# Nanobody replacements against a bacterial TGS domain-containing protein

The target is a TGS domain-containing protein from Bacteria; the sequence shown may be one domain of it.

Target sequence: MKDLGMEDSGLNKLIVAGYKLLNLVTYFTSGLQETRAWTVTKGTKGPDAAGVIHTDFVKGYIKADVVNWKDFVENGGWNGIKGTGKMRLEGKEYIVEDGDVVYFHVAT

Starting nanobody sequence: QVQLVESGGGLVQAGGSLRLSCAASGFDISNFNVAWYRQAPGKEREWVAAILRDGDELKYADSVKGRFTISRDNAKNTVYLQMNSLKPEDTAVYYCYVGYGGDYWGQGTQVTVSA

Here is the predicted structure of the unmutated complex.
């Protein structure tokens, strides 16, 4: 029979590592010439998510404009999404959701 | 093609006023936060003011509060910096900046304030 301490520790580490990979969400930023994907852990708040782009953005975070990527694409980007009611304004307690397109308002 | 073009700089006596313009082409400036920076000779570029894309929030560096006003005219695709009560220490090249999705700087406009 198995059940050496090494087997339990190794299996637990693989299970924990797999769970951490599944505990990730992706958000997008869409600028003048590029759209980028950013990965954060589930439950990450707006300031910490902005910090992935640049560490100074954590302290400078004011708010974020957020919209689902499908709505963003279907309505023609930032220009088209204006006035649709599909973009939401999120403060510091914003929790990133998978597929969010985010414009961070930061003052540094 | 994305461009930011500053204009309105010049030579002015201390206490005077200037209005800088940042004209955007190739994109809708109303979709982005826009900032003004300045750089004096031998110094690092410093942040001066910003206007958020929603137009509700204006931000200023302490050194210019009460003297400078940032504004946007979306119909002209242009951001302005009204500079009043100018001081010799305001002498610098002024740049407008959009940093979302890459760093986009104008070529700059010189402001010189004489004593």
């Amino acid at each position: 029979m198995k059940d050496l301490g090494m087997e339990d520790s190794g299996l637990n580490k693989l299970i924990v590592a797999g769970y951490k990979l599944l505990n990730l969400v992706t958000y997008f930023t869409s600028g003048l010439q590029e759209t980028r994907a950013w990965t954060v852990t589930k439950g990450t708040k707006g300031p910490d998510a902005a910090g992935v782009i640049h560490t100074d953005f954590v302290k400078g975070y004011i708010k974020a404009d957020v919209v689902n990527w499908k709505d963003f694409v279907e309505n023609g980007g930032w220009n088209g999404i204006k006035g649709t009611g599909k973009m939401r304004l999120e403060g510091k307690e914003y929790i990133v959701e998978d597929g969010d397109v985010v414009y961070f308002h930061v003052a540094t | 093609q994305v461009q930011l073009v500053e204009s309105g700089g010049g030579l002015v006596q201390a206490g005077g006023s200037l209005r800088l313009s940042c004209a955007a082409s190739g994109f809708d400036i109303s979709n982005f936060n826009v900032a003004w920076y300045r750089q004096a000779p031998g110094k690092e570029r410093e942040w001066v003011a910003a206007i958020l894309r929603d137009g509700d929030e204006l931000k200023y560096a302490d050194s210019v509060k009460g003297r400078f006003t940032i504004s946007r005219d979306n119909a002209k695709n242009t951001v302005y910096l009204q500079m009043n009560s100018l001081k010799p220490e305001d002498t610098a090249v002024y740049y407008c900046y959009v940093g979302y999705g890459g760093d986009y700087w104008g070529q700059g406009t010189q402001v010189t304030v004489s004593a």

Every structure here was computed, and every verdict on binding comes from a predicted interface score, not a measurement. Residues are numbered sequentially along each chain, so antibody numbering schemes do not apply.

Step 1. The replacement was F27K, in the nanobody's first binding loop (CDR1). F27 packed its aromatic ring against the target's L32, a greasy contact near the edge of the loop. Lysine is long and flexible but carries a positive charge at its tip. The variant was predicted to bind worse than the starting design, which therefore remained the best design so far. The model gave no trustworthy placement for K27, so its new contacts are unknown. A likely reason is that a charged side chain is a poor substitute for an aromatic one beside a leucine.

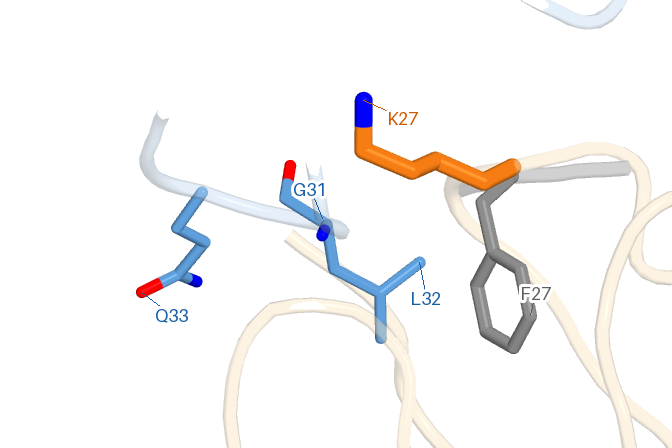
Close-up of F27K laid onto the earlier design's pose, with the old side chain in gray, the new one in orange and the target's G31, L32 and Q33 in blue. Here and below, any dashes link polar atoms that lie close in one sampled model; the text follows the consensus of the predictions, so the two can differ.

Step 2. Two replacements came together: D54E in the second binding loop (CDR2) and G101F in the third (CDR3). D54 formed a salt bridge with the target's K63. G101, with no side chain, sat loosely near the target's G31, L32, Q33 and E34. Glutamate keeps the negative charge but is longer; phenylalanine adds a large ring. Predicted affinity decreased, and the starting design was kept. Neither new residue was placed reliably. The added bulk at 101 may have been hard to fit, but the longer acid at 54 could equally have contributed, and this step cannot separate them.

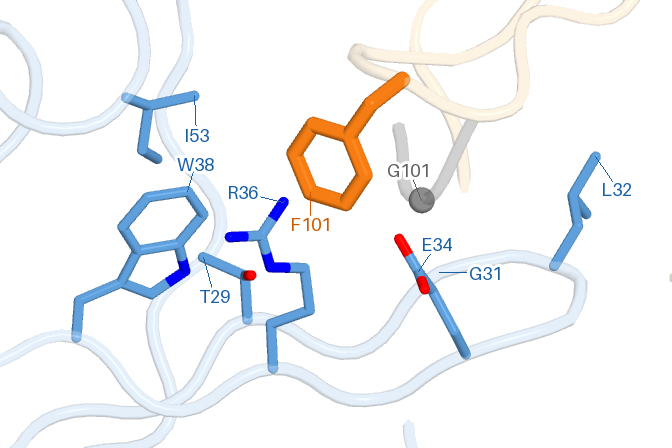
Close-up of G101F laid onto the earlier design's pose, with the target's T29, G31, L32, E34, R36, W38 and I53.

Step 3. The next pair was L52T in CDR2 and Y100E in CDR3. L52 packed on the target's H105. Y100 did much more: it packed on the target's T29, S30 and Y103, its side chain hydrogen-bonded to the backbone of V102 and F104, and its own backbone paired with that of L32. The modelled interaction got weaker, so the starting design still stood. No dependable pose was available for T52 or E100. Both replacements gave up greasy or aromatic surface, which may explain the loss, though the share owed to each is unknown.

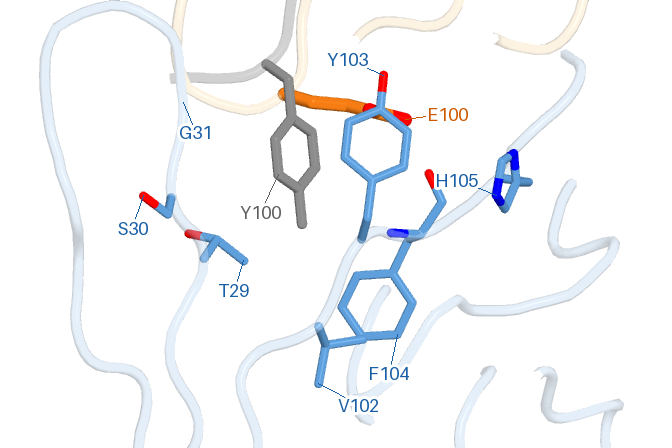
Close-up of Y100E laid onto the earlier design's pose, with the target's T29, S30, G31, V102, Y103, F104 and H105.

Step 4. R53I in CDR2 was paired with Y104M in CDR3. R53 made a salt bridge with the target's D65 and also packed on D65, W78, Y103 and H105. Y104 packed on the target's L32 and Q33 and hydrogen-bonded to Q33. Both newcomers are greasy and uncharged. The pair was predicted to bind worse, and the starting design was retained. The new side chains could not be placed with confidence. Isoleucine cannot form a salt bridge with D65, which is a plausible cause, but the change at 104 came along with it and may have played a part.

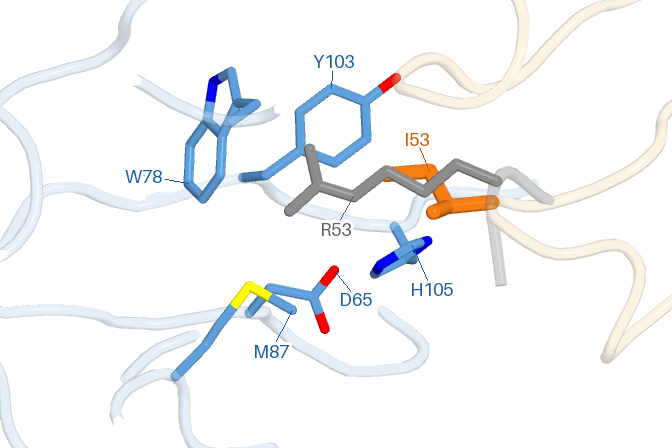
Close-up of R53I laid onto the earlier design's pose, with the target's D65, W78, M87, Y103 and H105.

Step 5. N33D was a single replacement in CDR1. N33 packed on the target's Y103, hydrogen-bonded through its backbone to Y103, and also hydrogen-bonded to H105. Aspartate has nearly the same size and shape as asparagine but brings a negative charge. Predicted affinity increased, and N33D was carried forward as the best design so far. D33 kept all the earlier contacts and packed on the target's H105 as well. The likely reason is that a negative charge suits a histidine neighbor, which can carry a positive one.

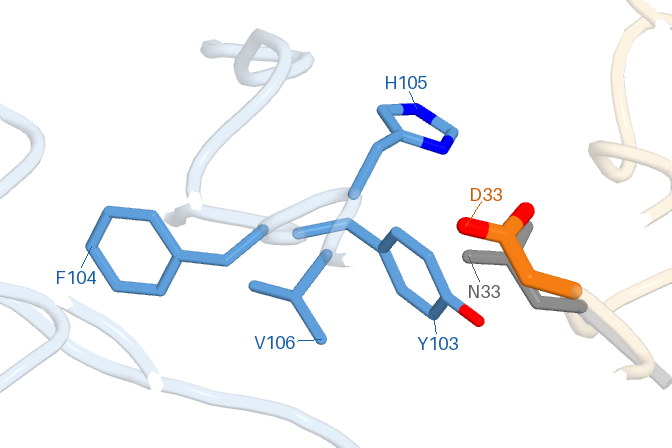
Close-up of N33D, with the target's Y103, F104, H105 and V106.

Step 6. V34M changed the neighboring CDR1 position. V34 had no lasting contact with the target, so the replacement exchanged one greasy side chain for a longer one away from the interface. The predicted affinity was essentially unchanged, and the design carrying D33 stayed in place. M34 made no lasting target contact either. Elsewhere, the backbone of Y100 gained a hydrogen bond with the backbone of the target's L32, with no visible benefit to the prediction. The small effect fits a residue that does not meet the target directly.

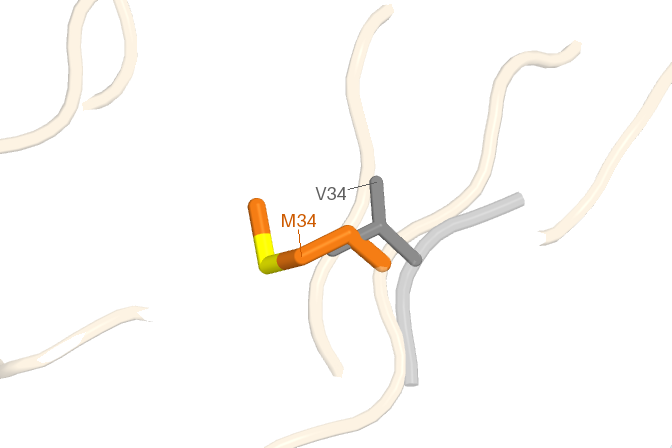
Close-up of V34M, where no target residue is close enough to be drawn.

Step 7. F32W in CDR1 was combined with D103N in CDR3. F32 packed on the target's G31 and L32, while D103 had no steady target contact. Tryptophan offers a larger aromatic surface than phenylalanine; asparagine removes a negative charge with little change in size. The pair was predicted to bind better and became the best design so far. W32 held on to G31 and L32 and also reached the target's W78 and Y103, while N103 still touched nothing steadily. A hydrogen bond from the nanobody's Y37 to the target's T108 disappeared. The wider aromatic contact is the likelier source of the gain, although this step alone does not prove it.

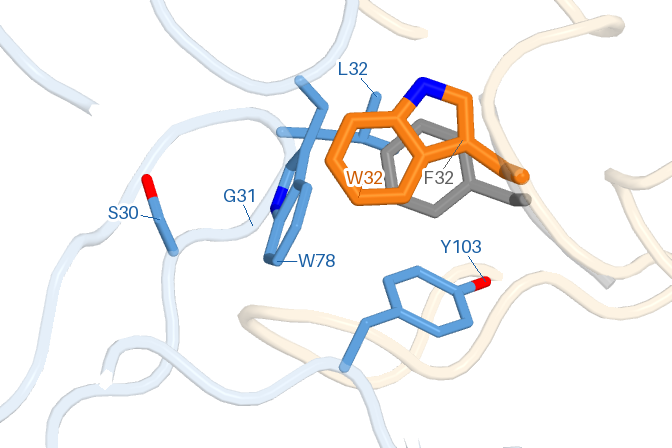
Close-up of F32W, with the target's S30, G31, L32, W78 and Y103.

Step 8. Y100D returned to CDR3. In the best design so far, Y100 packed on the target's T29, V102, Y103 and F104, its side chain hydrogen-bonded to the backbone of V102 and F104, and its backbone paired with that of L32. Aspartate is far smaller and negatively charged. The modelled interaction got stronger, and Y100D was carried forward. D100 packed on the target's G31 and L32, and its side chain hydrogen-bonded to the backbone of L32. The hydrogen bond between Y37 and the target's T108 came back, and the backbone of G99 gained one to Y103. Perhaps the smaller residue let the loop settle differently, but given the contacts lost, the gain is only partly explained.

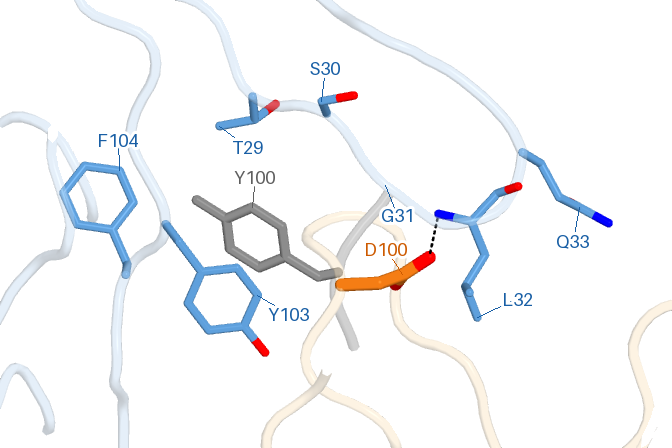
Close-up of Y100D, with the target's T29, S30, G31, L32, Q33, Y103 and F104.

Step 9. W32Y changed only position 32. W32 packed on the target's G31, L32, W78 and Y103. Tyrosine is still aromatic, but smaller, and it carries a hydroxyl group. Predicted affinity decreased, so the design with W32 remained the best so far. Y32 kept its packing on the target's L32 and Y103 but lost G31 and W78. The smaller ring probably covers less of this aromatic patch, which supports tryptophan's part in the earlier gain.

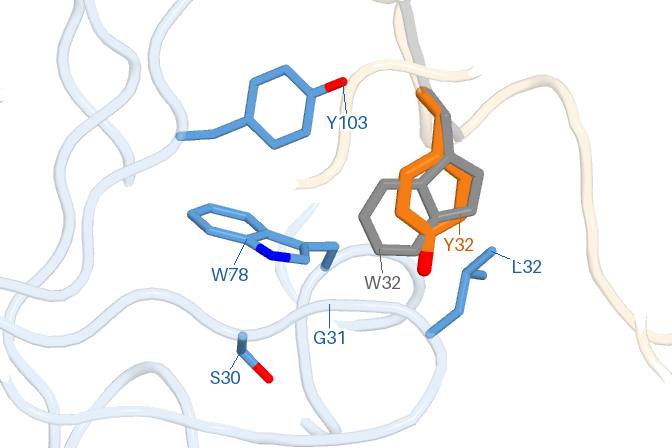
Close-up of W32Y, with the target's S30, G31, L32, W78 and Y103.

Step 10. R53S tested the CDR2 arginine on its own. R53 formed a salt bridge with the target's D65 and packed on W78, Y103 and H105. Serine is short, polar and uncharged. The variant was predicted to bind far worse, and R53 was kept. S53 made only slight contact with the target's H105. The damage spread: N31 no longer packed on the target's N79, nor W32 on W78. D54 also moved away from the like-charged D65, a relief that did not make up for the rest. The loss of both charge and reach is the likely cause.

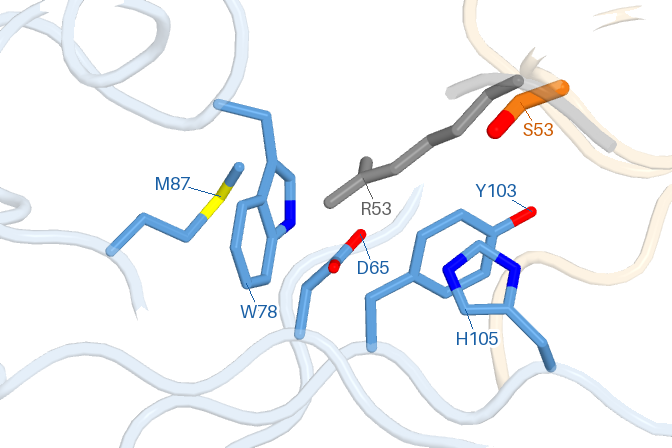
Close-up of R53S, with the target's D65, W78, M87, Y103 and H105.

Step 11. F27W in CDR1 came with L52S in CDR2. F27 packed on the target's L32, and L52 on H105. One replacement enlarged an aromatic side chain; the other put a small polar residue in place of a greasy one. The modelled interaction became much weaker, and the best design so far was unchanged. Neither W27 nor S52 had a pose worth interpreting. Serine's loss of greasy surface may have hurt, as may tryptophan's extra size, and nothing here tells the two apart.

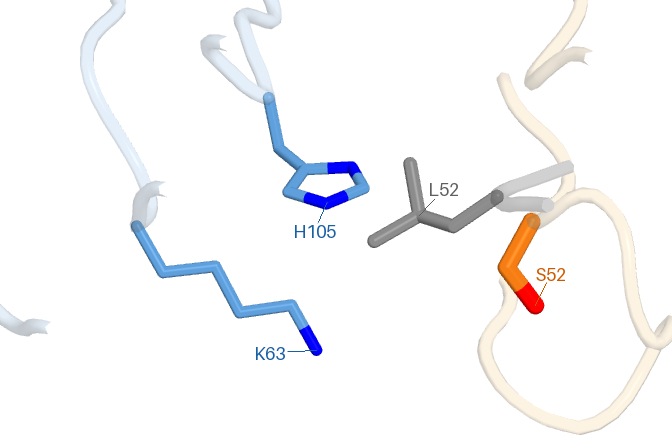
Close-up of L52S laid onto the earlier design's pose, with the target's K63 and H105.

Step 12. R53D placed an acid where R53 had formed its salt bridge with the target's D65 and packed on W78, Y103 and H105. This reversed the charge as well as shortening the side chain. Predicted affinity decreased sharply, and the arginine stayed. D53 sat near D65, negative beside negative. L52 gained packing on the target's I62, but N31 lost N79 and Y104 lost L32. Repulsion between like charges, added to the loss of arginine's contacts, is the likely reason.

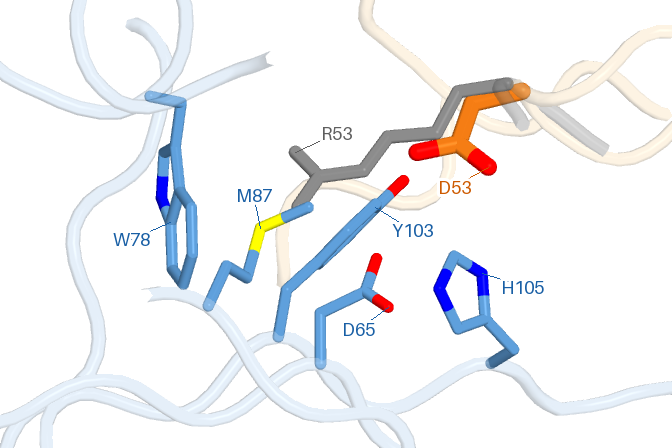
Close-up of R53D, with the target's D65, W78, M87, Y103 and H105.

Step 13. Y104K altered the end of CDR3. Y104 packed on the target's L32 and Q33 and hydrogen-bonded to Q33. Lysine exchanges the ring for a flexible, positively charged chain. The variant was predicted to bind about as well as its parent, so the best design so far was left as it was. K104 had no steady contact with the target, and D54 no longer sat close to the target's D65. The contacts do not fully account for this result; Y104's own contacts may simply contribute little.

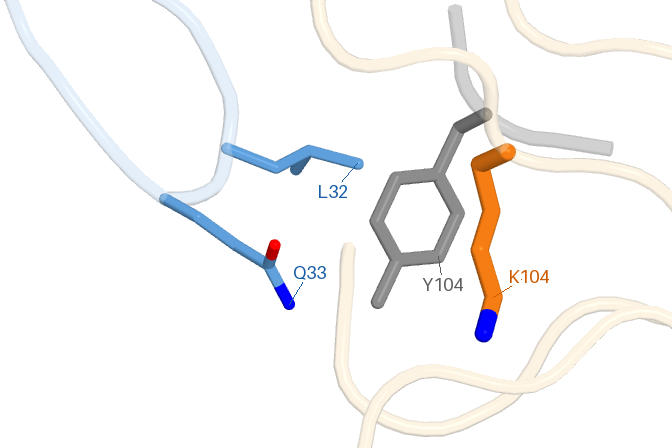
Close-up of Y104K, with the target's L32 and Q33.

Step 14. D33Y replaced the aspartate in CDR1. D33 packed on the target's Y103 and H105, hydrogen-bonded through its backbone to Y103, and also hydrogen-bonded to H105. Tyrosine is much larger and has no negative charge. The change was predicted to bind far worse, and D33 was retained. Y33 had no reliable placement. Its bulk and the missing charge beside H105 are both plausible causes.

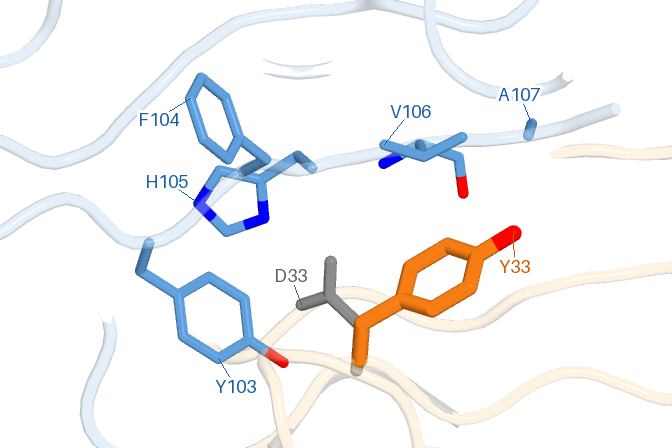
Close-up of D33Y laid onto the earlier design's pose, with the target's Y103, F104, H105, V106 and A107.

Step 15. N103K introduced a long, positively charged side chain in CDR3, at a position where N103 had no steady target contact. There was no real change in predicted affinity, and N103 was kept. K103 found no lasting contact either, while the hydrogen bond from Y37 to the target's T108 was lost. The position probably lies too far from the target for its side chain to matter much.

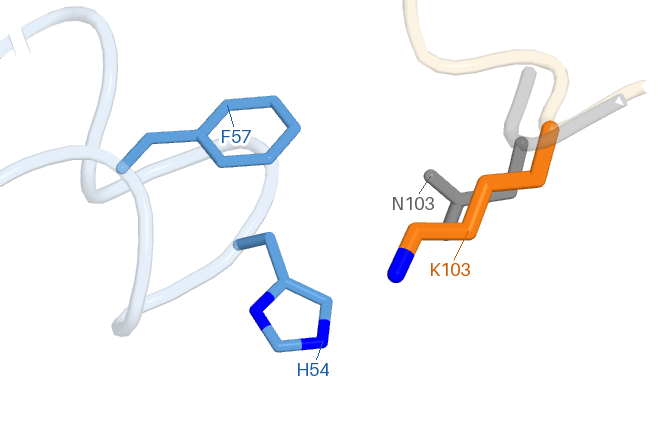
Close-up of N103K, with the target's H54 and F57.

Step 16. G99W put the largest natural side chain at a CDR3 glycine whose backbone hydrogen-bonded to the target's Y103. The modelled interaction got weaker, and G99 remained. W99 preserved that backbone hydrogen bond and even packed on the target's F57, so the listed contacts do not explain the loss. Strain from fitting so large a side chain is one possibility.

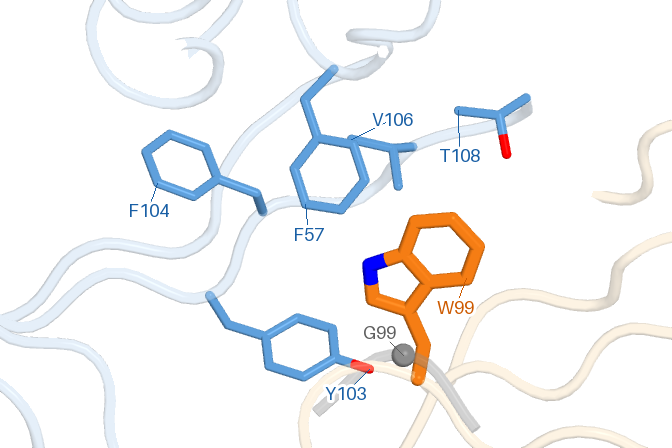
Close-up of G99W, with the target's F57, Y103, F104, V106 and T108.

Step 17. N31K changed a CDR1 asparagine that hydrogen-bonded to the target's N79 and K82 and packed on N79. Lysine is longer and positively charged. It was predicted to bind worse, and N31 was kept. K31 still packed on N79 but sat close to K82, positive beside positive. D54 moved its salt bridge from the target's K63 to K82, and W32 lost its packing on W78. Repulsion from K82 is the likely reason.

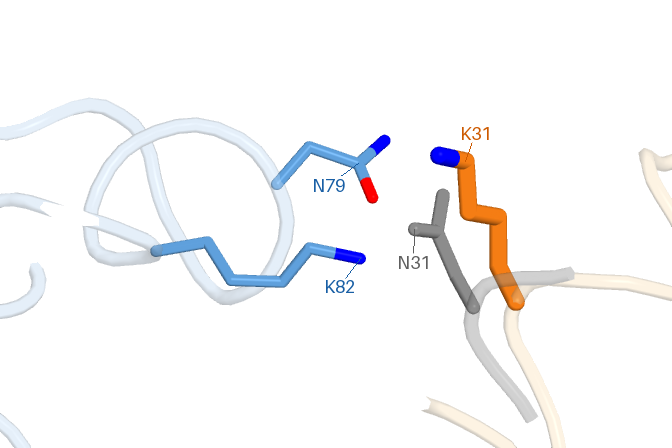
Close-up of N31K, with the target's N79 and K82.

The best design overall was the one reached at step 8. It carries F32W, N33D, Y100D and D103N, and it was predicted to bind far better than the starting nanobody, with moderate confidence in the modelled interface.

Final nanobody sequence: QVQLVESGGGLVQAGGSLRLSCAASGFDISNWDVAWYRQAPGKEREWVAAILRDGDELKYADSVKGRFTISRDNAKNTVYLQMNSLKPEDTAVYYCYVGDGGNYWGQGTQVTVSA

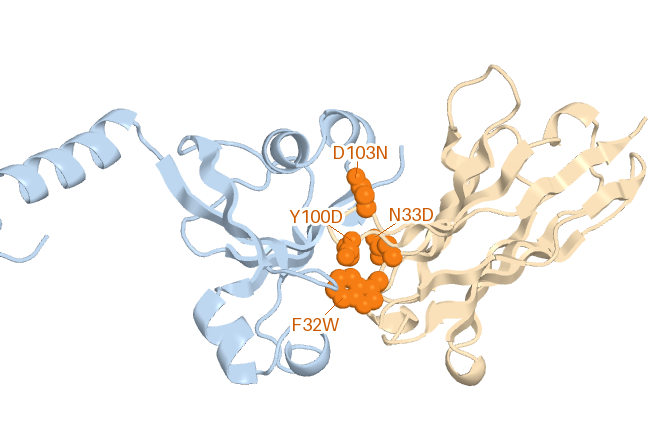
The whole final complex, with the target in pale blue, the binder in pale orange and the side chains that differ from the start as orange spheres.

What this target wants, as far as the predictions show, is a charged anchor surrounded by well-fitted aromatic and acidic contacts. The clearest requirement is arginine at binder position 53, which pairs with the target's D65 and lies against W78, Y103 and H105. Serine and aspartate there each brought a large predicted loss; isoleucine also fared worse, but alongside another replacement. Small or acidic residues are best avoided at this position.

In CDR1, the predictions favor a compact acid at position 33, beside the target's H105 and Y103: aspartate did better than asparagine, and tyrosine much worse. Position 32 favors a broad aromatic side chain across the target's G31, L32, W78 and Y103. Tryptophan beat tyrosine directly, while its advantage over phenylalanine was seen only together with D103N. Position 31 suits a neutral, polar asparagine near N79 and K82, and a positive charge there is unfavorable. Phenylalanine is the safest choice at 27: lysine did worse, and tryptophan was tried only with L52S.

In CDR3, aspartate at 100 was favored over tyrosine. That does not extend safely to glutamate, which was tried only in an earlier design and alongside L52T. Glycine at 99 should not be exchanged for a bulky tryptophan. In CDR2, leucine at 52 and aspartate at 54 look worth keeping, the first against the target's H105 and the second for its salt bridge with K63, but their replacements were never tested alone. E57 also pairs with K63 and was not varied.

Positions 34, 103 and 104 tolerated the single replacements tried there with little predicted effect, so they offer more freedom than gain. Overall, the predictions favor matching negative charge to the target's K63 and H105, positive charge to D65, and broad aromatic surface to the patch around L32 and W78, while avoiding like charges face to face and bulk where the fit is already close.